# Designing a minibinder for the nicotinamide riboside transporter PnuC

Target, PnuC from Gammaproteobacteria: MNNHRFWLKANMLYLSVLAVSGMVWLFQRHTFGVAVGLATVLISFFIYKKQRWAYFSAAVLCFGLLRIAMDDGYHFFQTYGSYGQLFYLIGLITSIILHEKVARK

Starting binder: SMEEFKAELAQIHQKQAEALERMDAAEDSEASELEDDIAFLELMVDILDLYEKVVKEVYGPEGDEAVEQFRALKEMVEEELEEVRAELAAQ

Predicted complex (target, then binder):
């Protein structure tokens, strides 16, 4: 019960931050924002459905965005630099832990 | 426009903040869990609607395929939302 509510809140925060990242890229006319938006929502939905592959996919997505943020290639990351990197790192660590502890074999 | 985007994003963030506060205060029950799920799925629908608007505004006709993809994803989420709402009503 507490675990469900906790991870639902974590999922909401993941969804919000990554969705905003995708939208910022769309306003910068980078079509990568479409891919980020679709992937973010799809992965978030299947995390809600507690699918093991979705937790792994979220970790991969967060790692990829962390790598992009380190290169400082987009205006959004330039504005939120260290905060964006920290959030993606926390998301990556949380996703790995969840994948190892919750995922069904 | 950018101003409309910022206003809609602020509304979504406000809705998210309110949902998070309710989850922190809510008692443990099946009905409360279903209400939490509904709030999450509604947030997801709102985000998808915003994505459609942004793609249409930025890309116009060139974004039609992307809009269709966001709409398809929204339909999937709305099917789940309807199922959860029905389950809550049966409580």
């Amino acid at each position: 019960m507490n675990n469900h509510r906790f991870w639902l809140k974590a999922n909401m925060l993941y969804l919000s931050v990554l969705a905003v990242s995708g939208m910022v890229w769309l306003f910068q006319r980078h079509t990568f924002g479409v891919a980020v938006g679709l992937a973010t929502v799809l992965i978030s939905f299947f995390i809600y459905k507690k699918q093991r592959w979705a937790y792994f996919s979220a970790a991969v997505l967060c790692f990829g965005l962390l790598r992009i943020a380190m290169d400082d290639g987009y205006h959004f990351f330039q504005t939120y630099g260290s905060y964006g990197q920290l959030f993606y790192l926390i998301g990556l660590i949380t996703s790995i832990i969840l994948h190892e502890k919750v995922a069904r074999k | 426009s950018m101003e409309e985007f910022k206003a809609e994003l602020a509304q979504i963030h406000q809705k998210q903040a309110e949902a998070l506060e309710r989850m922190d205060a809510a008692e443990d029950s099946e009905a409360s869990e279903l209400e939490d799920d509904i709030a999450f799925l509604e947030l997801m629908v709102d985000i998808l609607d915003l994505y459609e608007k942004v793609v249409k505004e930025v890309y116009g006709p060139e974004g039609d395929e992307a809009v269709e993809q966001f709409r398809a994803l929204k339909e999937m989420v709305e099917e789940e939302l309807e199922e959860v709402r029905a389950e809550l009503a049966a409580q």

All structures and binding effects described here are computed, not measured.

## Trial 1

Problem: How do F5Y (helix 1), A26Y (loop), I47E (helix 2) and M76I (helix 3) affect the starting binder, our first template?

Solution: They are predicted to be deleterious. The pose shifts, and binder positions 26 and 76 lose steady contact. Glu47 meets target Val41 instead of Leu15 and Ala19, putting a charge in nonpolar surroundings, which may be costly.

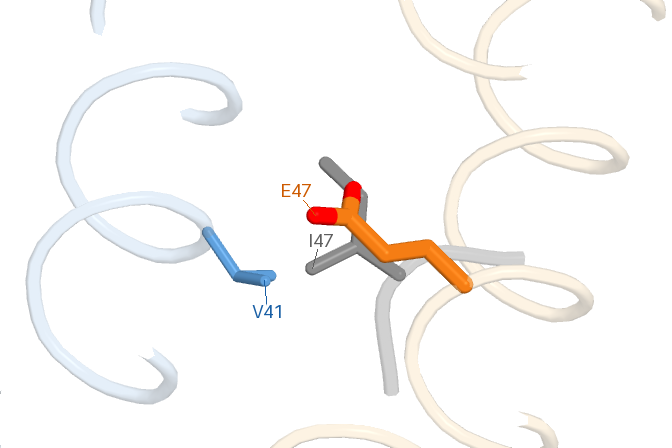
I47E near target Val41, with the old binder laid onto the new pose: old side chain gray, new orange, target residues blue. Throughout, dashed lines are the polar contacts of just the one model drawn; the text goes by what most predictions agree on, which may be fewer bonds.

## Trial 2

Problem: What follows from D37E and Y51N, both in helix 2?

Solution: The pair is neutral in silico. The longer Glu37 adds a hydrogen bond to target Tyr48. Binder Tyr51 lies across the target from Ala19 to Gly37, whereas Asn51 reaches only Met23. Gain and loss may cancel.

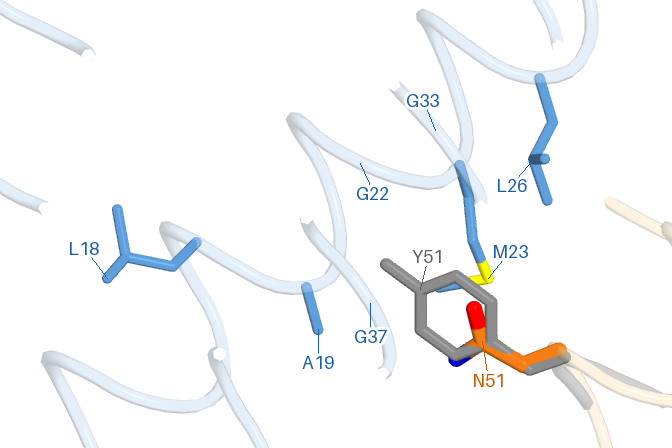
Y51N near target Ala19, Met23 and Leu26.

## Trial 3

Problem: Do E33Q and Y51F in helix 2 change the prediction?

Solution: It stays about level. Gln33 keeps target His4 but leaves Met1. Phe51 preserves the ring's contacts without tyrosine's hydrogen bonds to the target backbone, suggesting that the hydroxyl is dispensable.

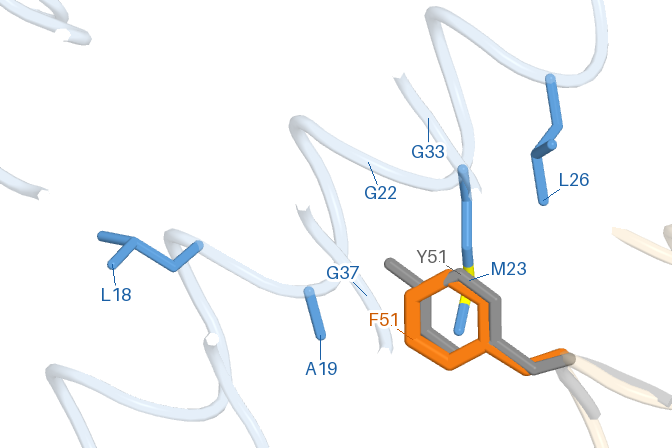
Y51F beside target Ala19, Gly22 and Met23.

## Trial 4

Problem: What if Y51F accompanies M44Y, in the middle of helix 2?

Solution: The design underperforms by a wide margin in silico. Tyr44 gains hydrogen bonds to target Ser44 and Phe45 but loses methionine's contact with Val41. Since Y51F is tolerated in trial 3, the rigid, polar-tipped Tyr44 is the likelier cause.

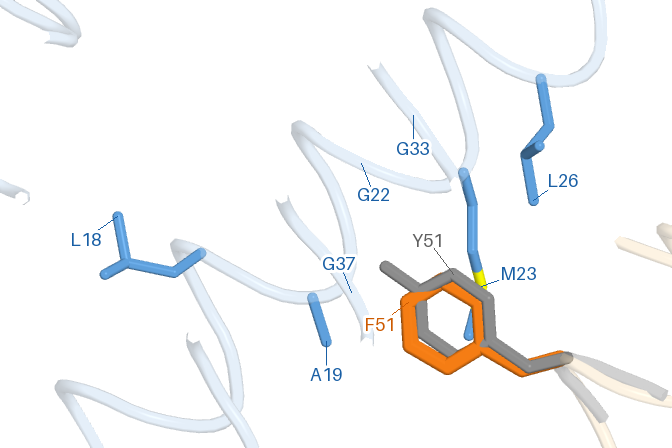
Y51F beside target Met23, Leu26 and Gly37.

## Trial 5

Problem: How does Y51F fare with F5A in helix 1?

Solution: The predicted effect is neutral. Phe51 again keeps the ring's contacts. Ala5 loses target Met23 but still touches Phe27, as binder Lys6 now does, so a large residue seems unnecessary here.

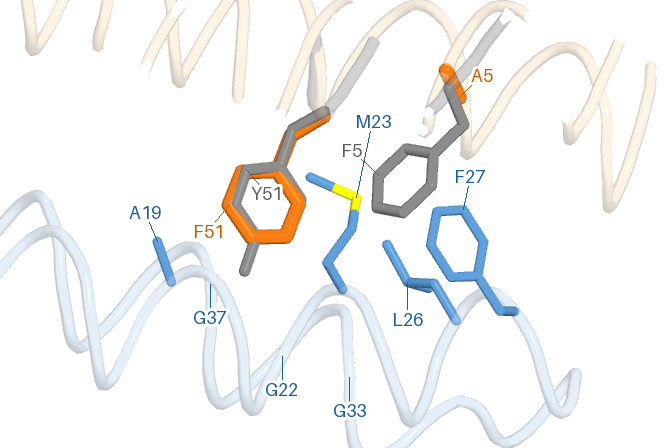
Y51F and F5A with target Met23, Leu26 and Phe27.

## Trial 6

Problem: What do L20G in helix 1 and M76F in helix 3 do?

Solution: They make little difference in silico. Gly20 nearly lets go of target Lys9. Phe76 meets target Phe45 and Phe46 just as methionine does, while binder Val77 loses Phe45.

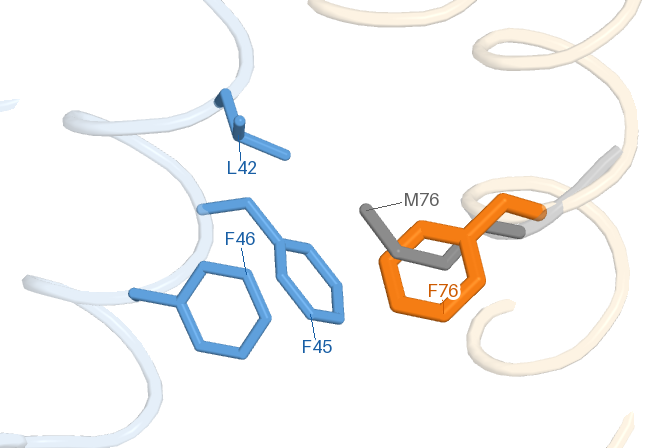
M76F beside target Phe45 and Phe46.

## Trial 7

Problem: What comes of E33Y and L43M in helix 2?

Solution: The pair is predicted to be neutral. Tyr33 leaves target Met1 and adds Asn2 and Arg5, while Met43 extends from Met12 to Leu15 and Ser16. Broader contact alone need not improve a design.

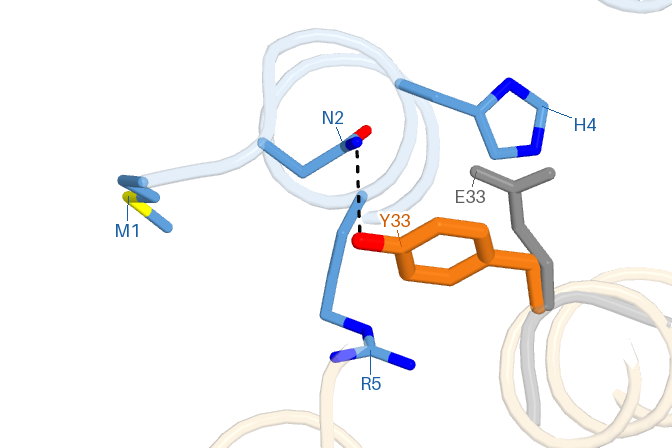
E33Y near target Asn2, His4 and Arg5.

## Trial 8

Problem: How do H13L and L20F (helix 1), E33D (helix 2) and L73I (helix 3) fare together?

Solution: They outperform the template in silico and are carried forward. Phe20 reaches beyond target Lys9 to Met12 and Leu13, plausibly burying more nonpolar surface. Meanwhile, binder Leu13 gives up histidine's hydrogen bond to target Ser16, Asp33 loses Met1, and Ile73 loses Leu38. No single mutation can be credited.

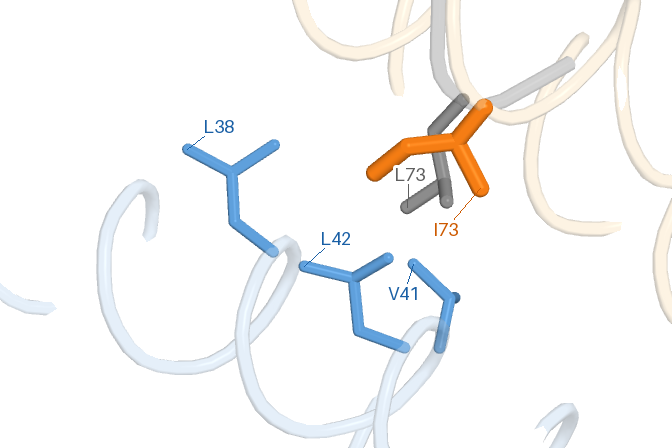
L73I with target Leu38, Val41 and Leu42.

## Trial 9

Problem: What is the effect of D28N in the loop and V55T in helix 2?

Solution: The pair is predicted to be beneficial and joins the template. Asn28 keeps a hydrogen bond to target Asn2 and replaces the salt bridge to Arg5 with a hydrogen bond. Thr55, like valine, only grazes target Leu26 and Val34. These contacts do not clearly explain the gain.

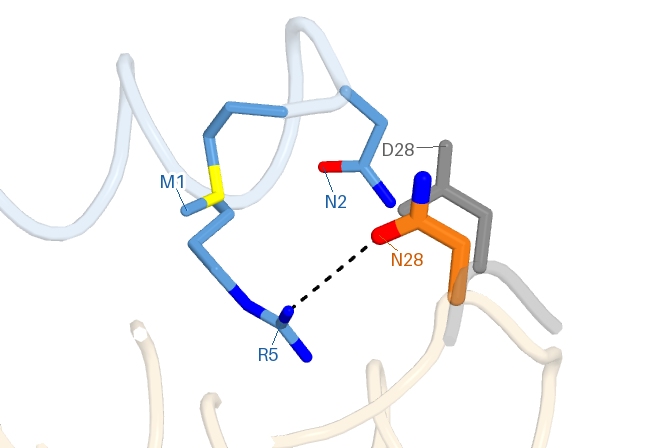
D28N beside target Asn2 and Arg5.

## Trial 10

Problem: How does helix 2 respond to I47L, L50M, Y51V and V58W?

Solution: The combination is predicted to be strongly deleterious. Leu47 and Met50 keep their partners, and Trp58 adds target Leu26 and Phe27, but Val51 loses tyrosine's hydrogen bonds and most of its contact. That loss may contribute, although the small Asn51 is tolerated in trial 2.

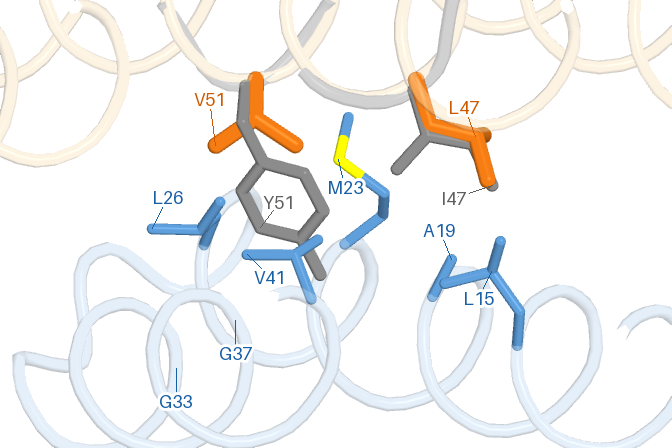
Y51V and I47L near target Leu15, Ala19 and Met23.

## Trial 11

Problem: What happens with F40T in helix 2 and Q69E in helix 3?

Solution: This variant underperforms in silico. Binder Phe40 spans target Leu8, Asn11, Met12 and Tyr48, whereas threonine reaches only Leu8 and Met12. Glu69 still touches target Leu38, now with a charge. Either change could be responsible.

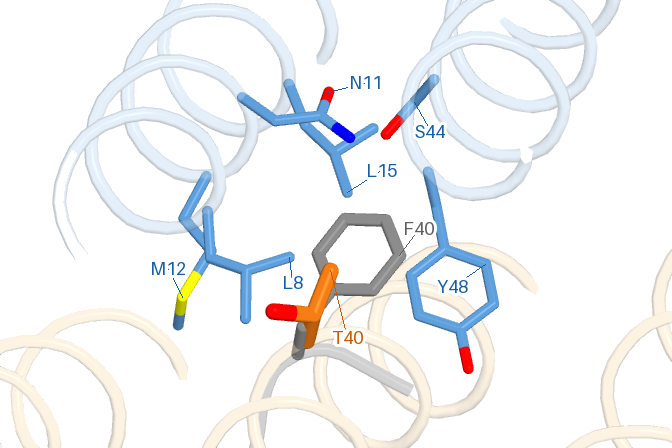
F40T among target Leu8, Asn11, Met12 and Tyr48.

## Trial 12

Problem: What about A26F (loop), V54L (helix 2), and A66V and Q69E (helix 3)?

Solution: The predicted effect is deleterious. Phe26 keeps its backbone hydrogen bond to target Arg5, and Val66 settles against Val34. However, binder residues 5, 6 and 54 all lose target Phe27, which may matter, as may the charged Glu69 beside Leu38.

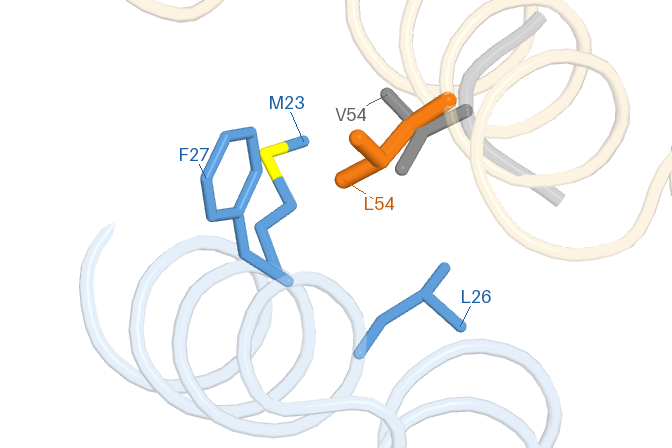
V54L with target Met23, Leu26 and Phe27.

## Trial 13

Problem: How does F20M in helix 1 combine with Y51F?

Solution: The design matches the template in silico. Met20 keeps target Lys9 and Met12 but loses Leu13. Phe51 preserves the ring's contacts, and the missing hydroxyl again appears harmless.

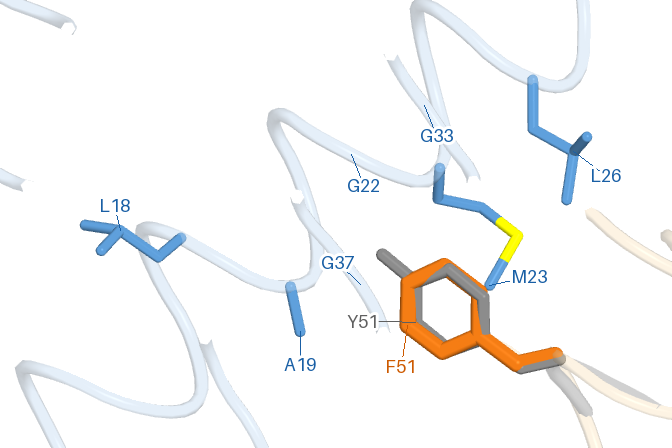
Y51F beside target Ala19, Met23 and Gly37.

## Trial 14

Problem: What results from F5P early in helix 1 and Y59F at the end of helix 2?

Solution: The pair outperforms in silico and enters the template. Pro5 keeps target Phe27, and proline is often tolerated near a helix's start. Phe59 trades hydrogen bonds with the backbone of target Arg29 and Thr31 for added contact with Leu26 and Arg29. A nonpolar ring may suit this site, though neither mutation is tested alone.

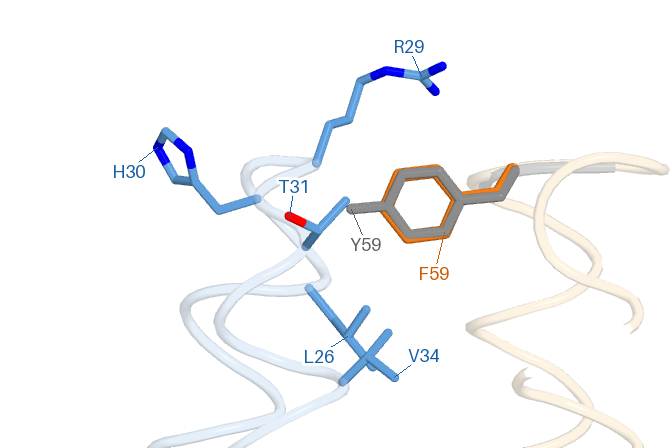
Y59F near target Leu26, Arg29 and Thr31.

## Trial 15

Problem: How do F20L in helix 1 and D37E, F40Y and F59Y in helix 2 perform?

Solution: Together they are predicted to be deleterious. Leu20 adds target Leu13, Glu37 hydrogen-bonds to Tyr48, Tyr40 to the Ser44 backbone, and Tyr59 to the Arg29 and Thr31 backbone. These bonds may not repay the cost of stripping water from polar groups, but the cause is not isolated.

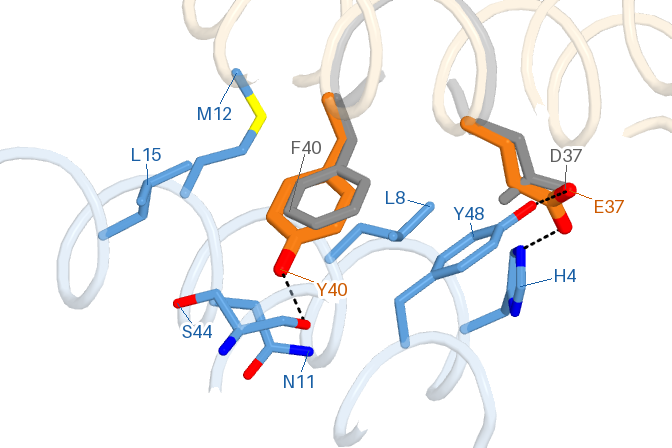
F40Y and D37E with target His4, Ser44 and Tyr48.

## Trial 16

Problem: What do N28D in the loop and Q69M in helix 3 change?

Solution: They are neutral in silico. Asp28 restores the salt bridge to target Arg5, and Met69 retains Leu38. This cautions against crediting Asn28 alone for trial 9.

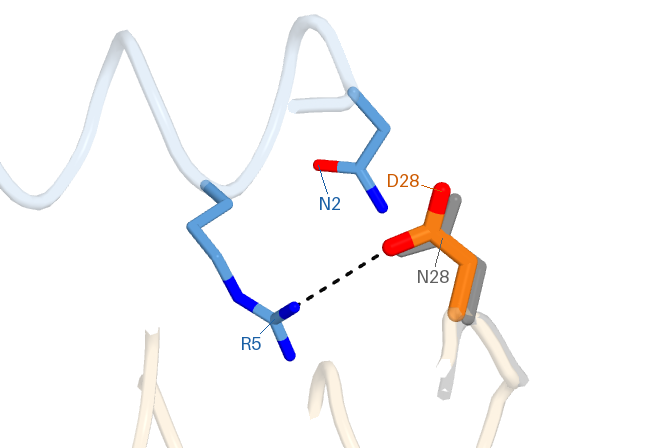
N28D beside target Asn2 and Arg5.

## Trial 17

Problem: What if Q69M is paired with E27H in the loop?

Solution: The pair underperforms in silico. Met69 still meets target Leu38, while His27 loses glutamate's marginal contact with Arg5. Because Q69M is tolerated in trial 16, E27H is the likelier cause, perhaps by removing negative charge near that arginine.

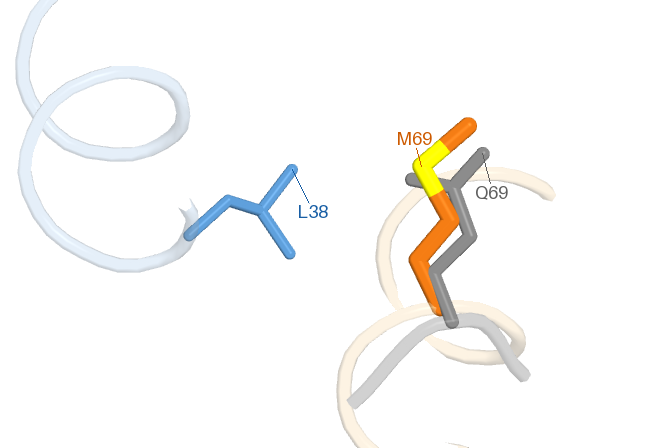
Q69M beside target Leu38.

## What the target wants

The best design comes from trial 14 and carries F5P, H13L, L20F, D28N, E33D, V55T, Y59F and L73I. It far outperforms the start in silico, with a confidently predicted interface.

Final binder: SMEEPKAELAQILQKQAEAFERMDAAENSEASDLEDDIAFLELMVDILDLYEKVTKEVFGPEGDEAVEQFRAIKEMVEEELEEVRAELAAQ

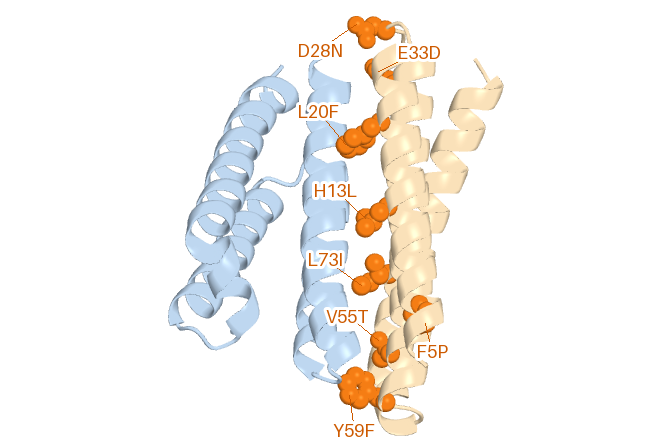
The final complex, target pale blue and binder pale orange, with side chains that differ from the start as orange spheres.

The predictions favor a mostly nonpolar face along the target's helices. Binder Phe40, Met44 and Ile47 form its center, covering target Met12, Leu15, Ala19 and Val41. Either tyrosine or phenylalanine serves at binder position 51. Binder Val54 and Phe59 cover target Leu26, while Phe70, Ile73 and Met76 line the stretch from Val34 to Phe46.

At the target's charged end, the models favor polar partners: binder Asp36 and either asparagine or aspartate at 28 for Arg5, Asp24 for Lys9, Asp37 for His4, and Glu80 for Lys49. Many of these are never varied, so their importance is inferred from contacts.

Although the mutations come in groups, the predictions argue against tyrosine at binder position 44, threonine or tyrosine at 40, glutamate at 47 or 69, and histidine at 27. They favor preserving close nonpolar contact over adding hydrogen bonds to this largely hydrophobic surface.